# Editing a minibinder against an iron-regulation repressor

The starting design is a 94-residue minibinder that lays one strand alongside a loop near its target's N-terminus and rests side chains on the neighbouring helices. The target is HTH-type transcriptional repressor of iron proteins A, from Pseudomonadota. Every structure and outcome here is computed, and none comes from an experiment.

Target sequence: MENLHLPVSQDARIRQLMEQMLAEPANKRTQAQWAQHIGMSTRSLSRTLQQQLGMSFGHWRRQLHVMLALQRLTQGVSVQSVALDLGYESASGFVTMFRKAVGKPPARYLAEKAAGGPLPSAPIAM

Starting binder: RRVTDIEITVRPSPFNPDKIAVAVYFVIRDDGPSDSLDSDWLAILFLDKDAKLDEILETAARVLASIIGPPDLELFVVRQSGPDRYIAEVRSRD

Backbone model:
């Protein structure tokens, strides 16, 4: 999974959603609350994300969190601080999300980065 | 593949008041016959609040290069479309 960049679209509603989530990364709004916040029904938001990005809201939010986390972790921010900054109740909950999304826990990701440098961020057609 | 339609926005970091969050929006274009192969992406950078535009562009260029491959990618601002928004393009080495 490529973790340094997040798929987005030119759709103004998706840009607004993403900008708002970037401004409040610990915000615990549900999908329904986010939809209401940007003036969409929950079903319309789900359909738009699936049609334009191929993702559920939960999947897209996790990818956003991963992108933010990777930047912060590689700058030396502790796992606990990153978890709290992203609105997780505990480091354990964040580590579980990160492992499922990235395929390895944050400590191993950082160890591999220190040993071998940054992972490739996008596949070149292979 | 190449990167186009680069838009850079700058805002305070939501995590650290001494940092800025630099959002880099970009399109990856395949050199195929159809624009339907293009994809839209976002990368985020966190830099010191005193980072100058040149540092922002250099850092963004390194991130984009890591995504699409050319190690000597350079960016230049074509237009500033707002106080914290820049439209940029990839500069050819030649």
């Amino acid at each position: 999974m490529e973790n340094l960049h997040l798929p987005v679209s030119q759709d103004a509603r998706i840009r607004q959603l993403m900008e708002q989530m970037l401004a409040e990364p610990a915000n615990k709004r549900t999908q329904a609350q986010w939809a209401q916040h940007i003036g969409m029904s929950t079903r319309s938001l789900s359909r738009t994300l699936q049609q334009q990005l191929g993702m559920s809201f939960g999947h897209w939010r996790r990818q956003l969190h991963v992108m933010l986390a990777l930047q912060r972790l590689t700058q030396g921010v502790s796992v606990q601080s990153v978890a709290l900054d992203l609105g997780y109740e505990s480091a354990s909950g964040f580590v579980t999300m990160f492992r499922k999304a990235v395929g390895k826990p944050p400590a191993r990701y950082l160890a591999e980065k220190a040993a071998g440098g940054p992972l490739p961020s996008a596949p070149i057609a292979m | 593949r190449r990167v186009t339609d680069i838009e850079i926005t700058v805002r305070p970091s939501p995590f650290n008041p001494d940092k800025i969050a630099v959002a880099v929006y970009f399109v990856i274009r395949d050199d195929g016959p159809s624009d339907s192969l293009d994809s839209d992406w976002l990368a985020i950078l966190f830099l010191d609040k005193d980072a100058k535009l040149d540092e922002i562009l250099e850092t963004a260029a390194r991130v984009l290069a890591s995504i699409i491959g050319p190690p000597d990618l350079e960016l230049f601002v074509v237009r500033q479309s707002g106080p914290d928004r820049y439209i940029a393009e990839v500069r050819s080495r030649d």

On the binder's fourth strand, D40 and L42 make backbone hydrogen bonds with target V8 and L6. Further along, binder I44 lies against target L22, M67 and L68, and binder F46 against target Q71 and R72. From a binder loop, F15 reaches target P25, R72, D85 and L86, while binder E7 forms a salt bridge with target R15.

Each trial edits the incumbent, the best design so far, and is compared with it. Edits always name binder residues.

## Trial 1: Position 15

Might the F15H variant be expected to bind the target more poorly?

Prediction: Yes, much poorer binding is expected. The loop's phenylalanine covers target P25, L86, R72 and D85, but with histidine no reliable complex emerges. A smaller, more polar ring probably suits the nonpolar parts of this patch badly. F15 stays.

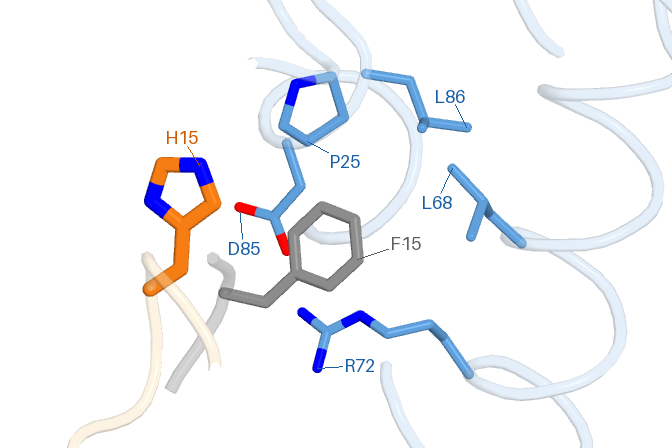
F15H laid onto the earlier pose near target P25, R72, D85 and L86, with the old side chain gray, the new one orange and target residues blue. In every panel, a dashed line is a polar contact in that particular model; the text follows the consensus of the predictions, so the two can differ.

## Trial 2: Position 25

After Y25W, how well does this binder bind?

Prediction: Probably better than before. On the third strand, tyrosine touches target R15 and M18 and hydrogen-bonds to target E19. Tryptophan gives up that bond and lies across target V8, R15 and E19. Its broader ring may outweigh this loss, along with contacts shed by binder L42 and F46. Y25W enters the incumbent.

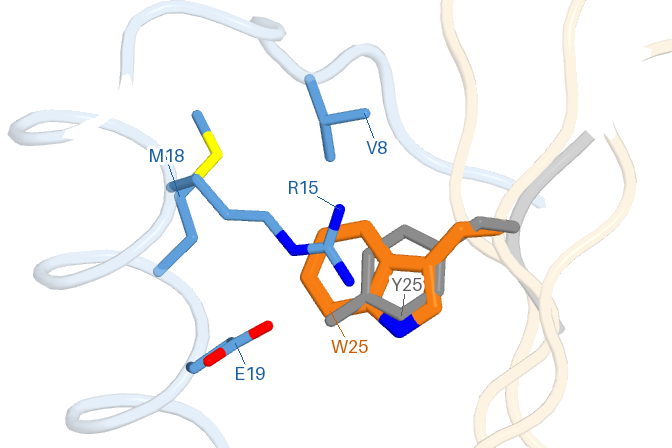
Y25W beside target V8, R15, M18 and E19.

## Trial 3: Positions 15, 25, 42 and 44

Is the F15K/W25Y/L42Y/I44R variant going to bind the target worse?

Prediction: Yes, far worse, and no dependable pose is found. Charges replace binder F15 and I44, both of which touch target leucines, and a bulky polar ring replaces binder L42 beside target V8 and L22. Lost hydrophobic packing is a plausible cause, but no single edit can be blamed. None is kept.

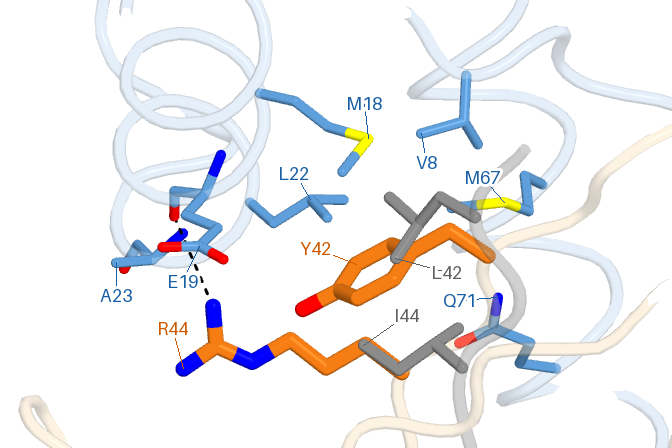
L42Y and I44R near target V8, L22, M67 and Q71.

## Trial 4: Positions 7, 15, 23 and 43

Does E7F/F15N/A23S/A43L reduce the binder's affinity for the target?

Prediction: Yes, affinity seems to fall sharply, and the binder's placement becomes uncertain. The edits remove the charge that pairs with target R15 and the ring that covers target P25 and L86. They also alter two alanines that only graze the target. The effects cannot be separated, and the incumbent stands.

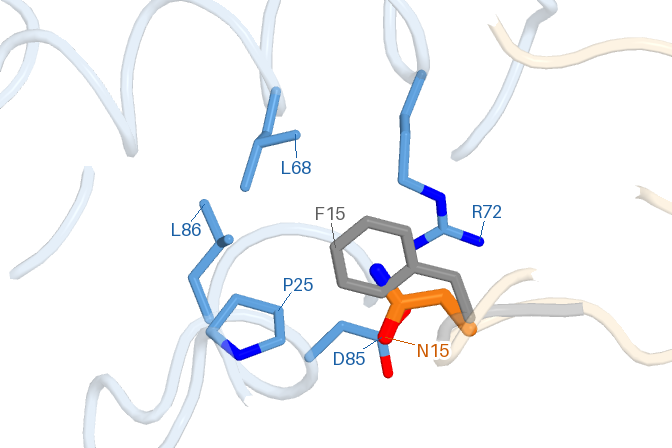
F15N laid onto the earlier pose near target P25, R72, D85 and L86.

## Trial 5: Position 46

Might the F46I variant be expected to bind more poorly?

Prediction: Yes, poorer binding is expected. In the incumbent, this fourth-strand phenylalanine touches target L68 and Q71. Isoleucine keeps Q71 and gains a backbone hydrogen bond to target Q75, but no longer reaches L68. In this setting, the shorter reach may cost more than the bond returns. The edit is set aside.

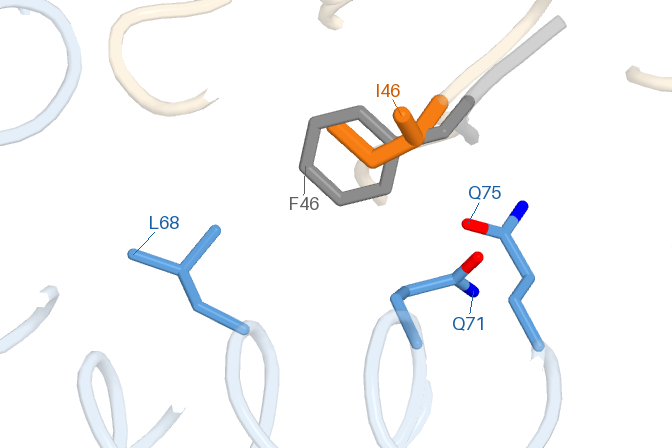
F46I beside target L68, Q71 and Q75.

## Trial 6: Position 40

After D40P, how well does this binder bind?

Prediction: Probably better than before. Aspartate's hydrogen bond to target Q10 goes, but proline keeps the backbone bond with target V8 and lies against target V8, S9 and Q10. Its ring restricts the backbone and may hold this part of the strand ready for pairing. D40P is carried forward.

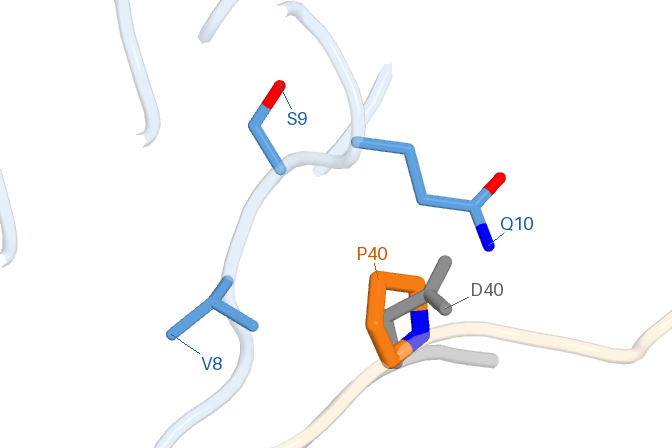
D40P beside target V8, S9 and Q10.

## Trial 7: Positions 16, 25, 42 and 46

Is N16I/W25F/L42I/F46Y going to bind the target worse?

Prediction: Yes, much worse, with no trustworthy pose. Binder N16 has no steady target contact, but the other edits reshape side chains facing target V8, R15, L22 and Q71. Those substitutions look conservative, so shape may matter as well as chemical class, though the cause is unresolved. All four are dropped.

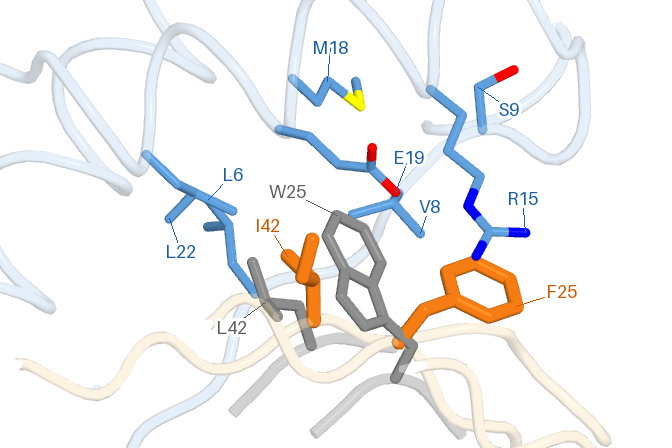
L42I and W25F near target L6, V8, R15, E19 and L22.

## Trial 8: Positions 15, 40, 41 and 44

Does F15E/P40I/W41Y/I44Y reduce affinity for the target?

Prediction: Yes, affinity seems to drop steeply, and the complex cannot be modelled with confidence. Glutamate puts a negative charge where the binder meets target D85, and tyrosine may crowd the site by target L22 and M67. Two residues along the target's N-terminal loop change too, so these remain guesses. The incumbent is unchanged.

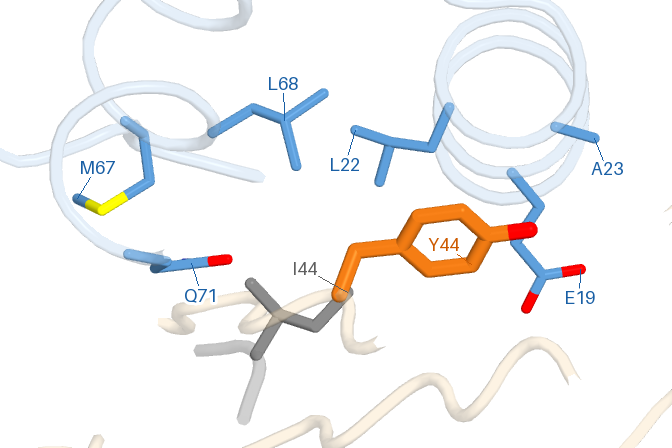
I44Y near target L22, M67, L68 and Q71.

## Trial 9: Position 43

Might the A43S variant be expected to bind more poorly?

Prediction: No; binding should be similar. This fourth-strand alanine only brushes target L4 and H5, whereas serine hydrogen-bonds to the backbone of L4. The new bond may merely replace bonds to water, leaving little net gain. A43 stays.

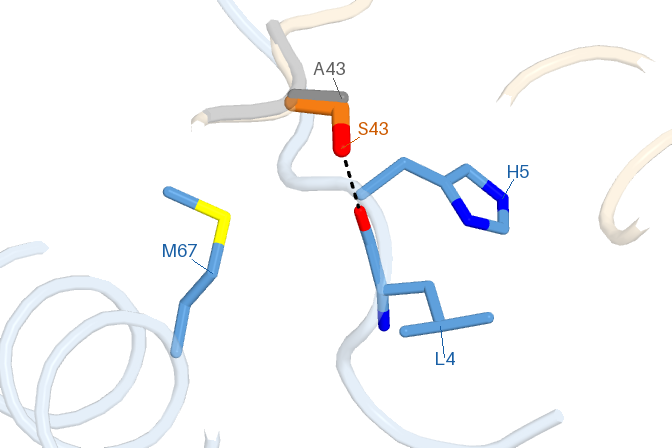
A43S near target L4, H5 and M67.

## Trial 10: Position 42

After L42I, how well does this binder bind?

Prediction: Probably less well than before. Both residues keep the backbone bond with target L6 and touch target V8. Isoleucine, which branches closer to the backbone, leans on L6 and loses target L22. Leucine's reach to that helix appears useful, and L42 is retained.

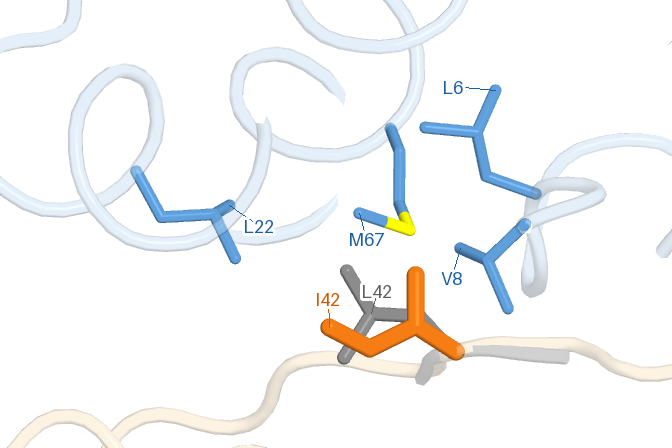
L42I among target L6, V8, L22 and M67.

## Trial 11: Positions 40, 41, 66 and 67

Is P40W/W41L/S66D/I67S going to bind the target worse?

Prediction: Yes, far worse, and in a different pose. Binder position 40 leaves target V8 for M126, and position 41 leaves target H5, L6 and P7 for L22 and M67. On the binder's helix, position 67 loses target H5, while 66 has no steady contact either way. Together the edits seem to undo the grip on the target's N-terminal loop, and they are discarded.

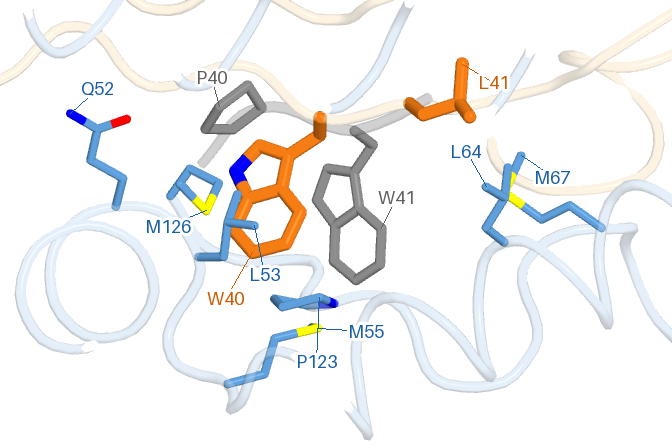
P40W and W41L, with the old binder laid onto the new pose, near target M67 and M126.

## Trial 12: Positions 13, 32, 41 and 46

Does S13D/G32S/W41A/F46I reduce affinity for the target?

Prediction: No, affinity seems to increase. Binder loop positions 13 and 32 have no steady target contact before or after. Alanine at 41 only skims the target H5, L6 and P7 that tryptophan covered, and isoleucine at 46 keeps target Q71 but loses L68. These contacts do not explain the gain, and no one edit earns the credit. F46I, unfavorable alone in trial 5, is evidently tolerated in this company. All four join the incumbent.

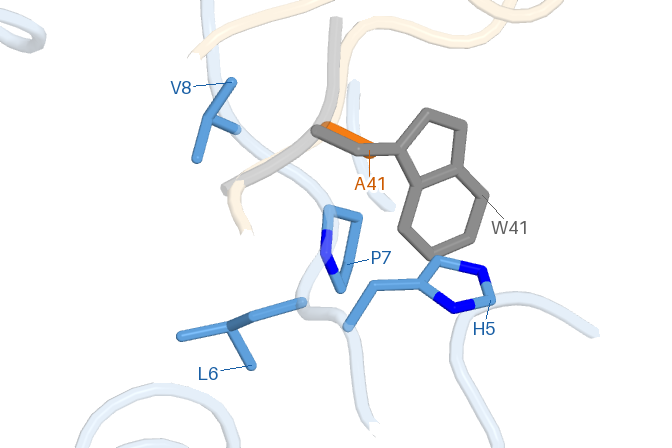
W41A beside target H5, L6, P7 and V8.

## Trial 13: Position 82

Might the G82A variant be expected to bind more poorly?

Prediction: No; binding should be about the same. Neither residue at this fifth-strand position steadily touches the target. Elsewhere, binder R11 loses its contact with target A23, apparently at little cost. G82 stays.

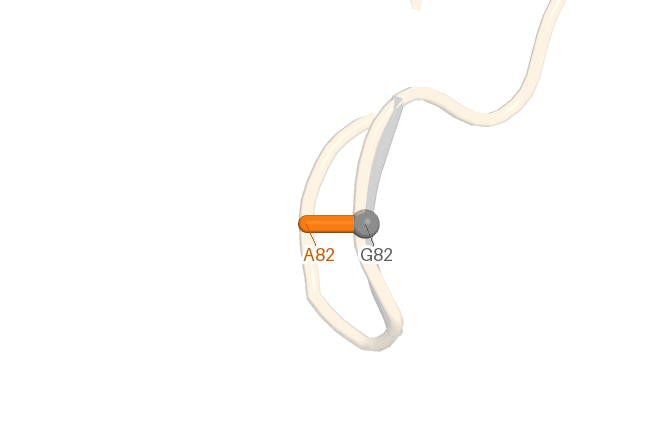
G82A, with no target residue close enough to be drawn.

## Trial 14: Position 44

After I44V, how well does this binder bind?

Prediction: Probably about as well as before. Valine, one carbon smaller, preserves the packing on target L22, M67 and Q71 and the backbone bond to Q71. Binder W25 loses target L22 and binder I46 loses target Q71, yet either branched side chain seems adequate here. The incumbent keeps I44.

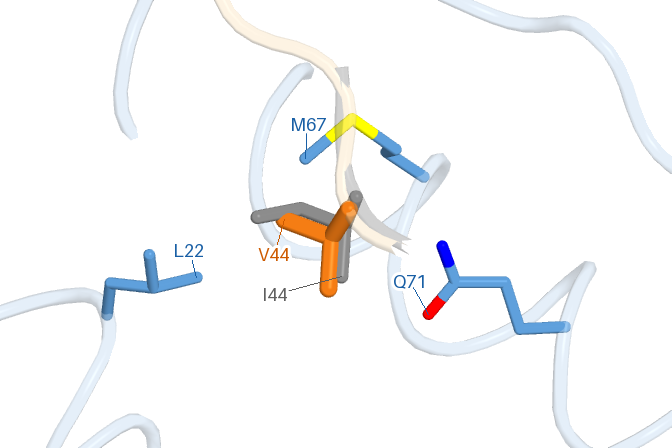
I44V against target L22, M67 and Q71.

## Trial 15: Position 7

Is the E7Q variant going to bind the target worse?

Prediction: No, about equally well. On the binder's second strand, the salt bridge to target R15 becomes a hydrogen bond. A neutral polar partner therefore seems sufficient for this arginine. E7 remains.

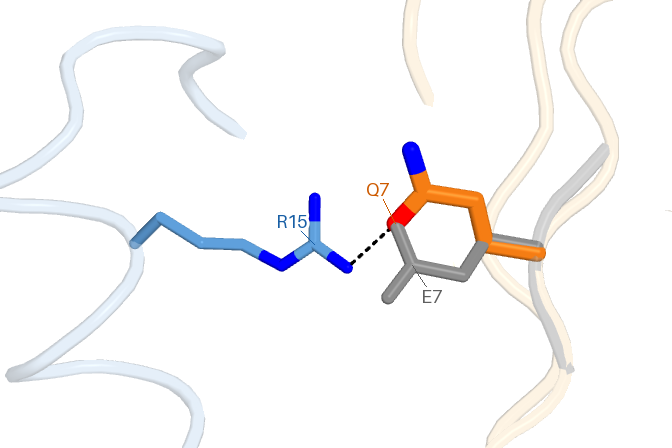
E7Q beside target R15.

## Trial 16: Position 15

Does F15D reduce affinity for the target?

Prediction: Yes, affinity seems to decrease. Aspartate forms a salt bridge with target R72, as binder D13 now does too. However, it loses target P25 and L86 and sits close to the like charge of target D85. As with histidine, polar chemistry appears a poor substitute for phenylalanine's nonpolar surface. F15 is kept.

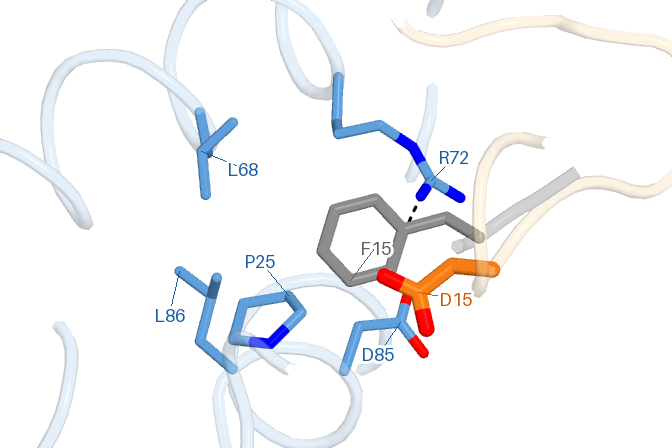
F15D near target P25, R72, D85 and L86.

## What the target asks of a binder

The best design overall comes from trial 12. It carries S13D/Y25W/G32S/D40P/W41A/F46I and is predicted to bind far better than the start, with a confidently modelled interface.

Final binder: RRVTDIEITVRPDPFNPDKIAVAVWFVIRDDSPSDSLDSPALAILILDKDAKLDEILETAARVLASIIGPPDLELFVVRQSGPDRYIAEVRSRD

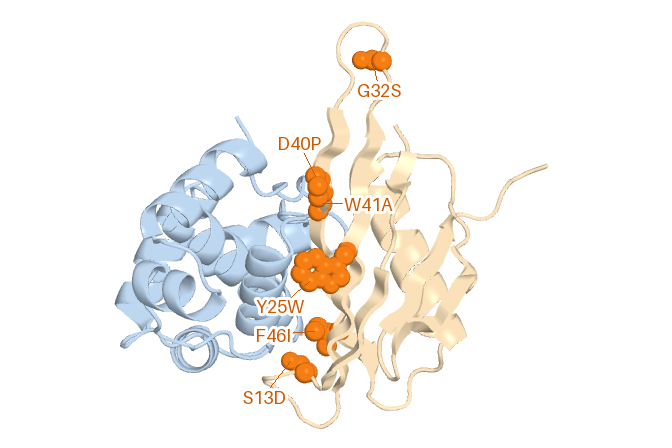
The whole final complex, with the target pale blue, the binder pale orange and side chains that differ from the start as orange spheres.

The predictions favor a binder strand paired with the target's N-terminal loop, with proline at 40 bonded to target V8 and leucine at 42 bonded to target L6 while reaching target L22. Around that strand they favor hydrophobic side chains: phenylalanine at binder 15 over target P25, R72, D85 and L86; tryptophan at binder 25 across target V8, R15, M18, E19 and L22; and isoleucine or valine at binder 44 against target L22, M67 and Q71.

Binder position 7 can offer target R15 either glutamate or glutamine, and an added hydrogen bond at 43 brings no clear gain. Alanine at 41 and isoleucine at 46 are supported only as part of their combination.

The predictions argue against histidine or aspartate at binder 15, isoleucine at 42, and F46I on its own. Every variant that replaces F15 fares worse, even one that gains salt bridges, so its nonpolar contact is the feature to protect first.